# Tuning a nanobody against a Secundilactobacillus oryzae acetyltransferase

Target acetyltransferase: MTSQVLGIVLRKTGELIGCVGLYERMQDSGEPDANGRELGYMLSESAWSNGYMTEATAAIIRFAFEELRLERLYASCFEENLASMRILEKNGFQFVGQMTHSPIALFQPGQTEFFFELAFSDWQKSEKH

Starting nanobody (VHH): QVQLQESGGGLVQPGGSLRLSCAASGRTSGILEISWFRQAPGKEREFVAVARVFFSQRFYADSVQGRFTVSRDDAKNTVYLQMNSLKPEDTAVYYCAIPQLTDSGGSEEYWGQGTQVTVSA

Backbone model:
């Protein structure tokens, strides 16, 4: 199984407002990671409220851990993207490192990208009282 | 430590094609992207293309868009640069590079030795 992408639909209107997906993560061996996936999402501009995305992200995390039985999720966001960072933090992702892109790169020159992970064991703890 | 080894450079006529390879070895865990840069005589080093792990994203400099394609071999840490419709201005030493992941600001990069591409009538 290479990737799973889910649409995000507003319950009230039935409108498709974005998507969130679990994407294949490659290991050093060159084989797909059977126990981990990359999490990514896209929202329409009308749906940039982090309330909907936080809920949708929580739902796909639960699906990843409970249905797919994954052990770890991976994510990244750029330093200035506070909304994305807040969504990841609210869902228990842990910061694991950063890199600053070259000022001569085309992709995000000079920008700092933060990397996050969420382990099943840490997620499981946060689900308990 | 990561070691990067480039290959595939050479002499080619205008309109021709070459395929460069960049193989990463050593401590390759945590590599999230591999980039191509080039430096022509008397010019500054410039970005050419990048292959990212996250979402399999690919980006290209305007000067090579539509002519060059970067790809990754999913079975290993190797990135390719397919160069088509080559022009004399593509003549340069081509380098691959990877950024170092850190827990603080700043950047460090690992670079290959470079491979010469010469496009000559």
């Amino acid at each position: 199984m290479t990737s799973q992408v889910l649409g995000i639909v507003l319950r009230k209107t039935g409108e498709l407002i974005g998507c969130v997906g679990l994407y294949e993560r490659m290991q050093d061996s060159g084989e797909p990671d059977a126990n981990g996936r990359e999490l990514g999402y896209m929202l329409s501009e009308s749906a940039w409220s982090n309330g909907y995305m936080t809920e949708a992200t929580a739902a796909i995390i639960r699906f990843a851990f409970e249905e797919l039985r994954l052990e770890r999720l991976y994510a990244s966001c750029f330093e200035e993207n506070l909304a994305s960072m807040r969504i990841l933090e609210k869902n228990g992702f842990q910061f694991v490192g950063q890199m600053t892109h070259s000022p001569i790169a085309l992709f995000q020159p000079g920008q700092t990208e933060f990397f996050f992970e969420l382990a099943f064991s840490d997620w499981q703890k946060s689900e308990k009282h | 430590q990561v070691q990067l080894q480039e290959s595939g450079g050479g002499l080619v006529q205008p309109g021709g094609s070459l395929r460069l390879s960049c193989a990463a070895s050593g401590r390759t865990s945590g590599i999230l992207e591999i980039s191509w840069f080039r430096q022509a005589p008397g010019k500054e080093r410039e970005f050419v293309a990048v292959a990212r792990v996250f979402f399999s994203q690919r980006f290209y400099a305007d000067s090579v868009q539509g002519r060059f394609t970067v790809s990754r071999d999913d079975a290993k840490n190797t990135v390719y640069l397919q160069m088509n419709s080559l022009k004399p201005e593509d003549t340069a030493v081509y380098y691959c590079a990877i950024p170092q992941l850190t827990d603080s600001g700043g950047s460090e990069e690992y670079w290959g030795q470079g491979t010469q591409v010469t496009v000559s009538a």

The site combined a stretch of the target's β-strands with neighbouring loops. The strands offered the nonpolar M99 and F115 alongside the polar E38, S76 and E113, while one loop displayed I104, A105, L106 and F107.

The starting nanobody met that loop with framework residues F37 and F47 and with F59 of CDR2. Also in CDR2, R52 formed a salt bridge with target E113, and F54 and F55 lay near target E38. CDR1 reached target M99 and F115, and CDR3 ran along target G97 to T100. Numbering is sequential along each chain and follows no antibody scheme.

All structures and outcomes here were computed, and none was tested in the laboratory.

## 1. F54Y and F55D

This CDR2 pair was predicted to impair binding and was dropped. F54 had rested against target E38, Y74, A75, S76 and F115, while F55 met Y23 and G40. The mutant could not be placed reliably, so its contacts were unknown. An aspartate near target E38 may have been repelled, though the two substitutions were not separated.

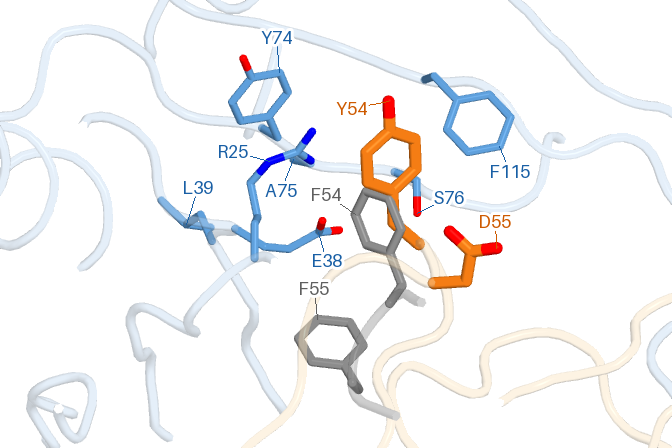
F54Y and F55D near target E38, Y74, S76 and F115, with old side chains gray, new ones orange and target residues blue. Throughout, dashed lines are the polar contacts of just the one model drawn; the description keeps to bonds found in a majority of the models.

## 2. F54Y and Q100Y

Computed binding stayed about level, and the starting design was retained. The tyrosine at 54 hydrogen-bonded to target S76, backbone included, whereas Y100 in CDR3 found no stable partner. The nanobody also shifted, bringing CDR1 against target Q27 and D28 but giving up the contacts of E33 with target M99, F37 with I104 and the F55 backbone with E38. Gains and losses may have cancelled.

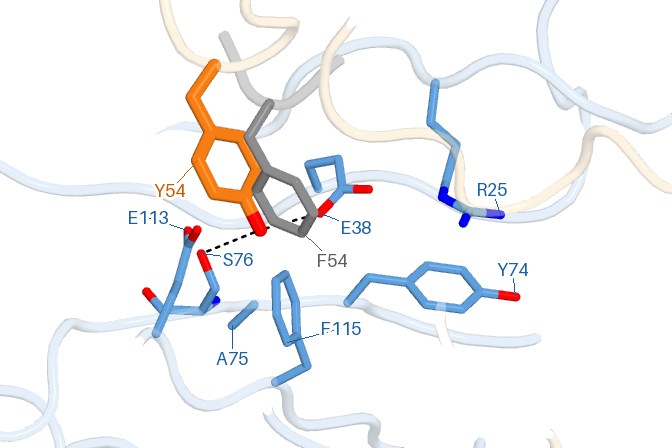
F54Y among target E38, S76, E113 and F115.

## 3. L32N and F54L

The modelled interface deteriorated, and neither substitution was kept. L32 in CDR1 and F54 had both leaned on target F115. No dependable binding mode emerged for the mutant, but a polar amide at one position and a smaller side chain at the other plausibly left that ring less well covered.

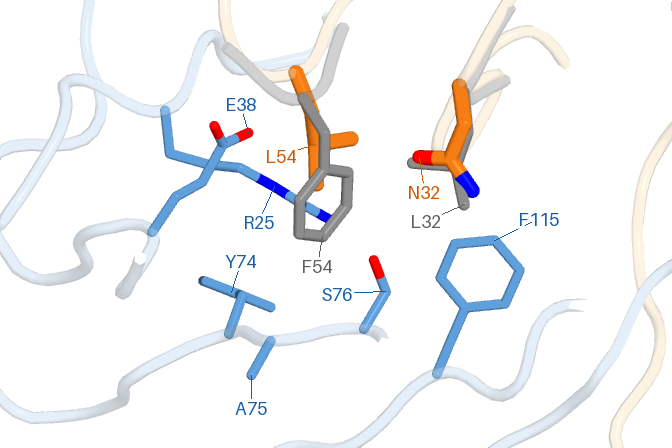
F54L and L32N overlaid on the earlier pose, near target E38, S76 and F115.

## 4. F55Q and P99T

These substitutions were predicted to improve binding, making this mutant the best design so far. Q55 gave up the ring's packing against target Y23 and G40 but kept the backbone hydrogen bond to E38. In CDR3, T99 touched target M99 as the proline had.

Elsewhere, L32 gained target M99 and F47 gained S102 and I104, while F37 left I104 and F54 left S76 and F115. Glutamine may have suited the acidic surroundings, or removing proline may have let CDR3 settle; neither could be credited alone.

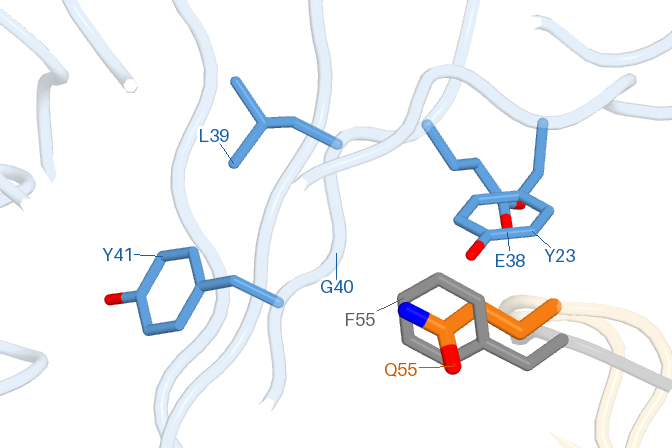
F55Q beside target Y23, E38 and G40.

## 5. Q57G and L101S

Computed binding went down sharply, and the pair was discarded. Q57 in CDR2 had only grazed target F107, while L101 in CDR3 lay over G97. Glycine leaves a strand's backbone exposed, and serine may have been too small and polar to cover it. Added flexibility in CDR2 was another possibility, with no trustworthy placement to decide between them.

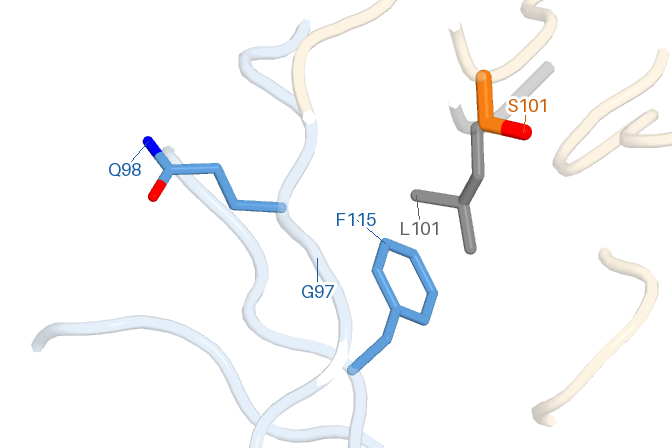
L101S next to target G97, Q98 and F115.

## 6. L101F and G105E

This CDR3 mutant was predicted to destabilize the complex greatly and was not kept. L101 had covered target G97, and G105 had made a main-chain hydrogen bond with Q98. The new contacts could not be assigned. A rigid ring or a long charged side chain may have been hard to accommodate so close to the target strand.

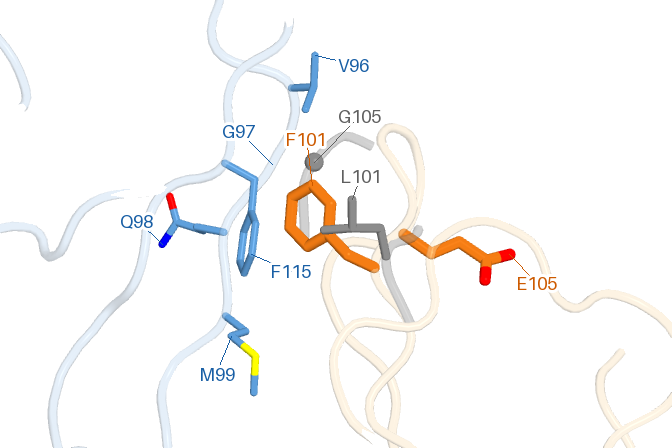
L101F and G105E superimposed on the earlier pose, along target V96 to M99 and F115.

## 7. T28S and S107R

The modelled interface deteriorated badly, leaving mutant 4 the best design so far. T28 in CDR1 had merely brushed target D28, whereas S107 in CDR3 sat against M99. The mutant's orientation was uncertain. A bulky, charged arginine beside methionine seemed a likelier cause than the conservative change at 28, although it was not tried alone.

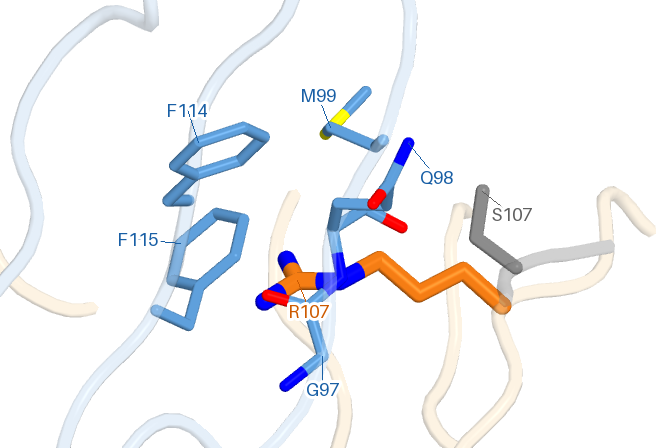
S107R laid onto the earlier pose, near target Q98, M99 and F115.

## 8. T28E and L101I

Predicted binding was essentially unchanged, and the pair was not adopted. E28 stayed at the fringe of target D28, and I101 covered G97 as leucine had. Set beside the serine and phenylalanine mutants, this suggested that a medium-sized aliphatic side chain suited position 101, with the caveat that each carried a second substitution.

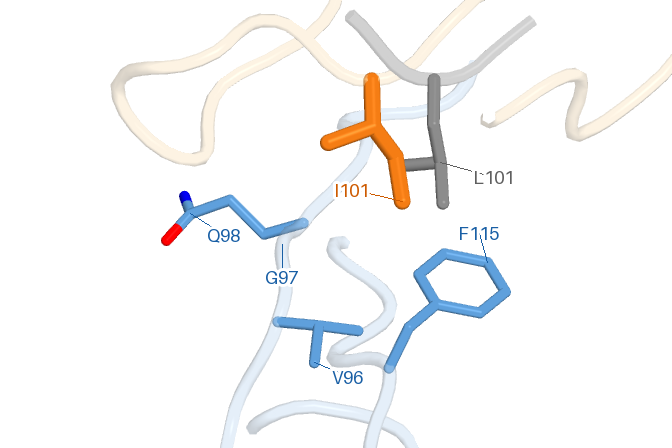
L101I beside target V96, G97, Q98 and F115.

## 9. L32I and F54K

Computed binding went up, and both substitutions joined F55Q and P99T in the best design so far. I32 preserved the nonpolar contacts with target M99 and F115. Where F54 had simply rested on target E38 and A75, K54 lay along E38 and hydrogen-bonded to the side chain and backbone of S76.

Nearby, V53 gained packing against target R25 and M26 and a main-chain bond to M26, although Q55 lost its backbone bond to E38 and S107 left M99. A long, positive hydrogen-bond donor plausibly suited this acidic patch, but I32 may also have contributed.

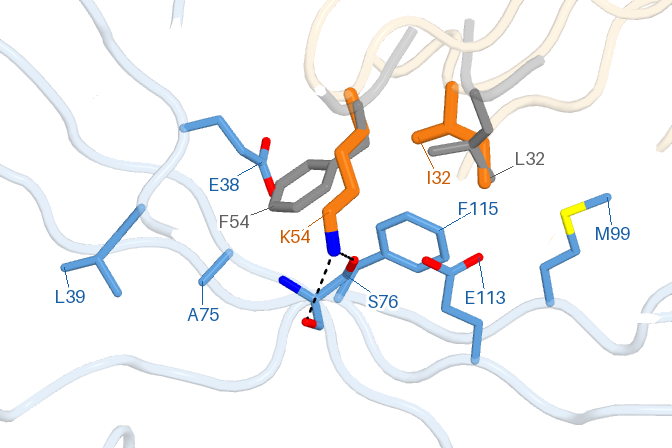
F54K and L32I with target E38, S76, M99 and F115.

## 10. K54N and T99W

This mutant was predicted to impair binding and was set aside. N54 hydrogen-bonded to target E38 but lacked the lysine's bonds to S76, perhaps because it was too short. W99 met target M99 just as threonine had, so its extra bulk brought no new partner.

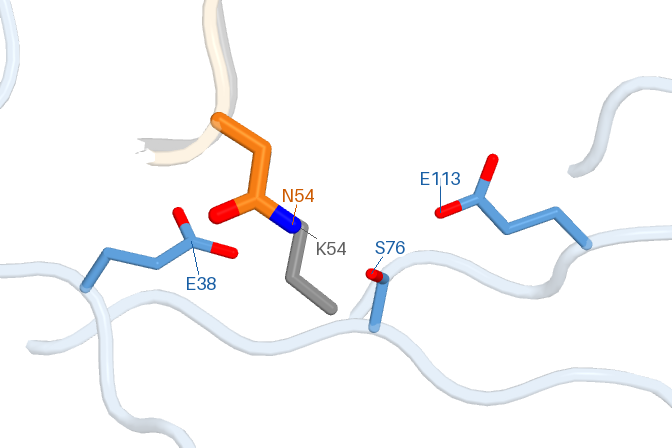
K54N near target E38, S76 and E113.

## 11. V53G and G106S

The complex was predicted to be destabilized, so mutant 9 stood. Without valine, CDR2 position 53 lost its packing and main-chain bond at the target's R25–M26 loop. K54 also lost its bond to the target S76 backbone, and framework R72 came away from M26. S106 in CDR3 remained peripheral, though S107 regained target M99. The pattern suggested that valine had helped hold CDR2 in shape.

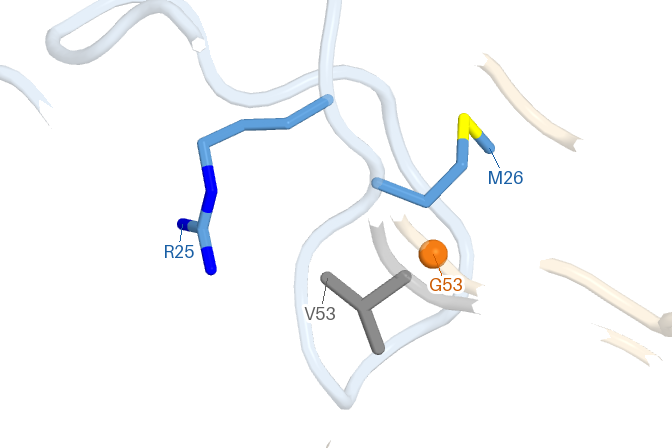
V53G facing target R25 and M26.

## 12. F59G and S107T

Computed binding fell steeply, and neither substitution went forward. F59 had lain against target F107, and S107 by now hydrogen-bonded to the Q98 backbone. The mutant had no well-defined position on the target. Removing an aromatic contact was the more obvious cost, but threonine's extra methyl group could also have disturbed CDR3.

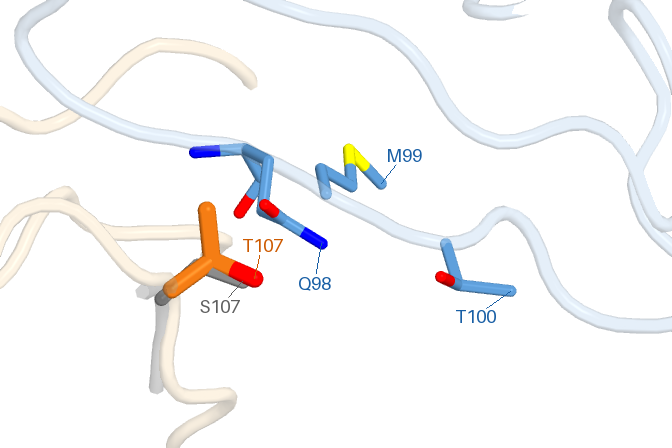
S107T overlaid on the earlier pose, beside target Q98, M99 and T100.

## 13. F59N and G106P

This pair was predicted to impair binding severely and was dropped. Asparagine could hardly replace the broad nonpolar face that F59 presented to target F107. G106 had only skimmed target G97 and Q98, yet proline would restrict the CDR3 backbone there. Without a reliable model of the complex, both explanations remained open.

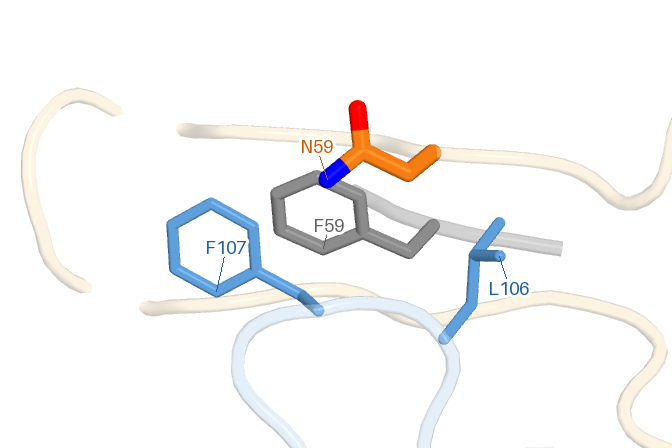
F59N next to target L106 and F107.

## 14. V53G and K54F

The modelled interface deteriorated relative to mutant 9, which was retained. G53 again lost hold of target R25 and M26, and the restored phenylalanine touched E38 without hydrogen-bonding to S76. Q55 recovered its backbone bond to target E38, while E33 left M99. Since mutant 11 also carried V53G, the decline could not be pinned on losing lysine.

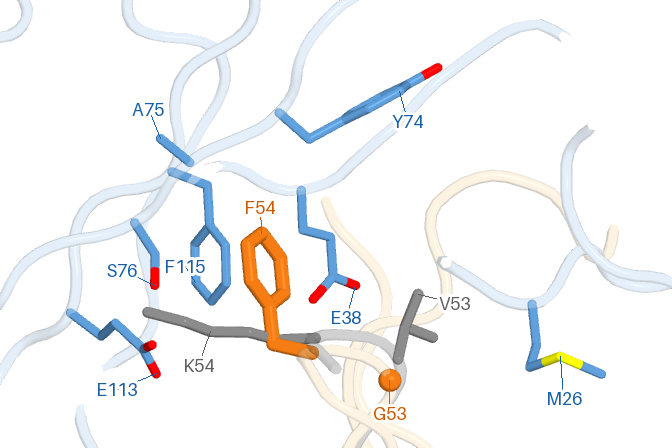
K54F and V53G among target M26, E38, S76 and F115.

## 15. F59W and G105S

Computed binding went down, and the mutant was not kept. W59 still met target F107, while S105 exchanged the glycine's main-chain bond with target Q98 for packing against F95. The larger indole may have fitted less well, or the exchange may have been costly; the contacts did not settle which.

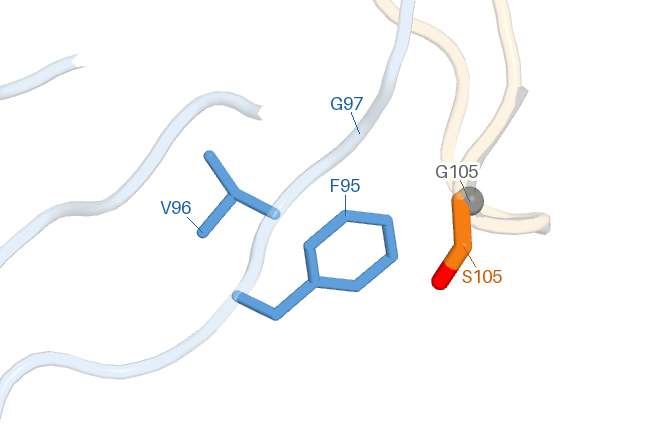
G105S beside target F95, V96 and G97.

## 16. R52Q and S107D

These substitutions were predicted to destabilize the complex markedly and were discarded. R52 had both lain against target F107 and paired with E113, and neutral glutamine could not supply that salt bridge. Aspartate at 107 also removed the hydroxyl available for bonding to the target Q98 backbone. No credible arrangement emerged, but the shift toward negative charge probably suited this partly acidic site poorly.

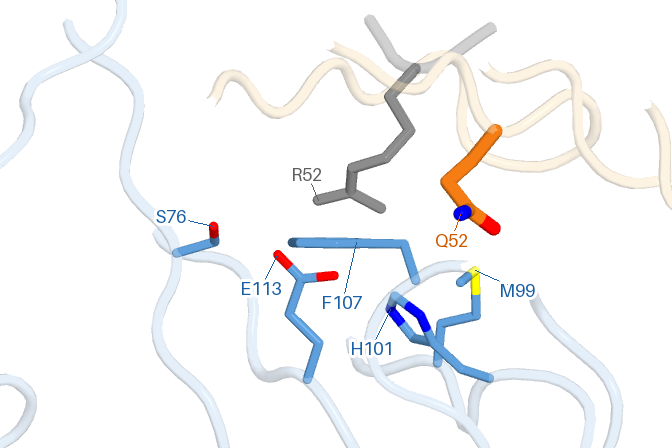
R52Q near target H101, F107 and E113.

## 17. Q55K and G105S

The modelled interface improved, and both substitutions were kept. Q55 had rested against target Y23 and E38, whereas K55 formed salt bridges with E38 and E113 and a hydrogen bond to S76. S105 again traded target Q98 for F95. Because that trade also occurred in mutant 15, the lysine was the likelier source of the gain.

K54 now paired with target D28, despite lying close to the like-charged R25, and the G30 backbone also bonded to D28. V53 lost its packing against target R25 and its main-chain bond to M26, and E33 left M99.

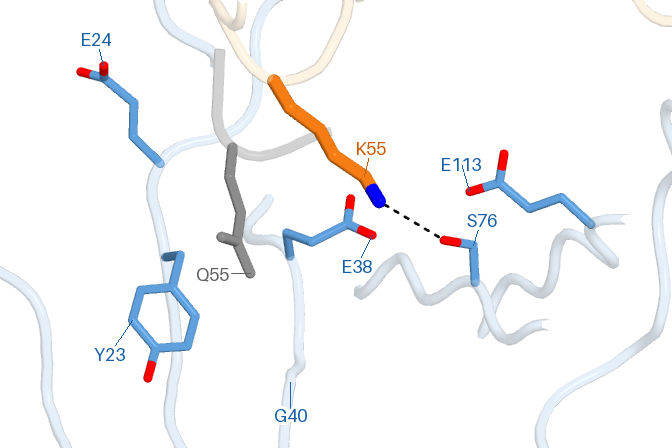
Q55K with target Y23, E38, S76 and E113.

## The resulting design

Mutant 17 was the best overall, with predicted binding far better than at the start and a confidently modelled interface. It carried L32I, F54K, F55K (by way of glutamine), P99T and G105S.

Final nanobody: QVQLQESGGGLVQPGGSLRLSCAASGRTSGIIEISWFRQAPGKEREFVAVARVKKSQRFYADSVQGRFTVSRDDAKNTVYLQMNSLKPEDTAVYYCAITQLTDSSGSEEYWGQGTQVTVSA

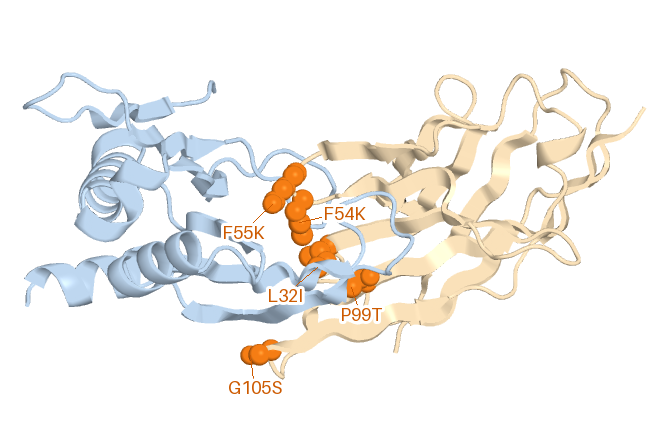
The whole final complex, with the target pale blue, the nanobody pale orange and side chains that differ from the start as orange spheres.

## What this target wants from a binder

The predictions favored long, positive CDR2 side chains facing the target's acidic residues: R52 at E113, K55 at E38, E113 and S76, and K54 at D28. Around them they favored nonpolar cover, with F59 on target F107, F47 on I104 and L106, an aliphatic residue at 32 on M99 and F115, and leucine or isoleucine at 101 over G97. Small residues at 105 to 107 suited CDR3's close approach to the target strand, where S107 bonded to the Q98 backbone.

Because substitutions came in pairs, the warnings are inferences. The predictions disfavored an acid at 55 or 107, loss of charge at 52, glycine at 53, shorter side chains at 54 and small polar residues at 32 or 101. They also argued against replacing F59, putting a ring at 101, or adding bulk or rigidity beyond serine at 105 to 107.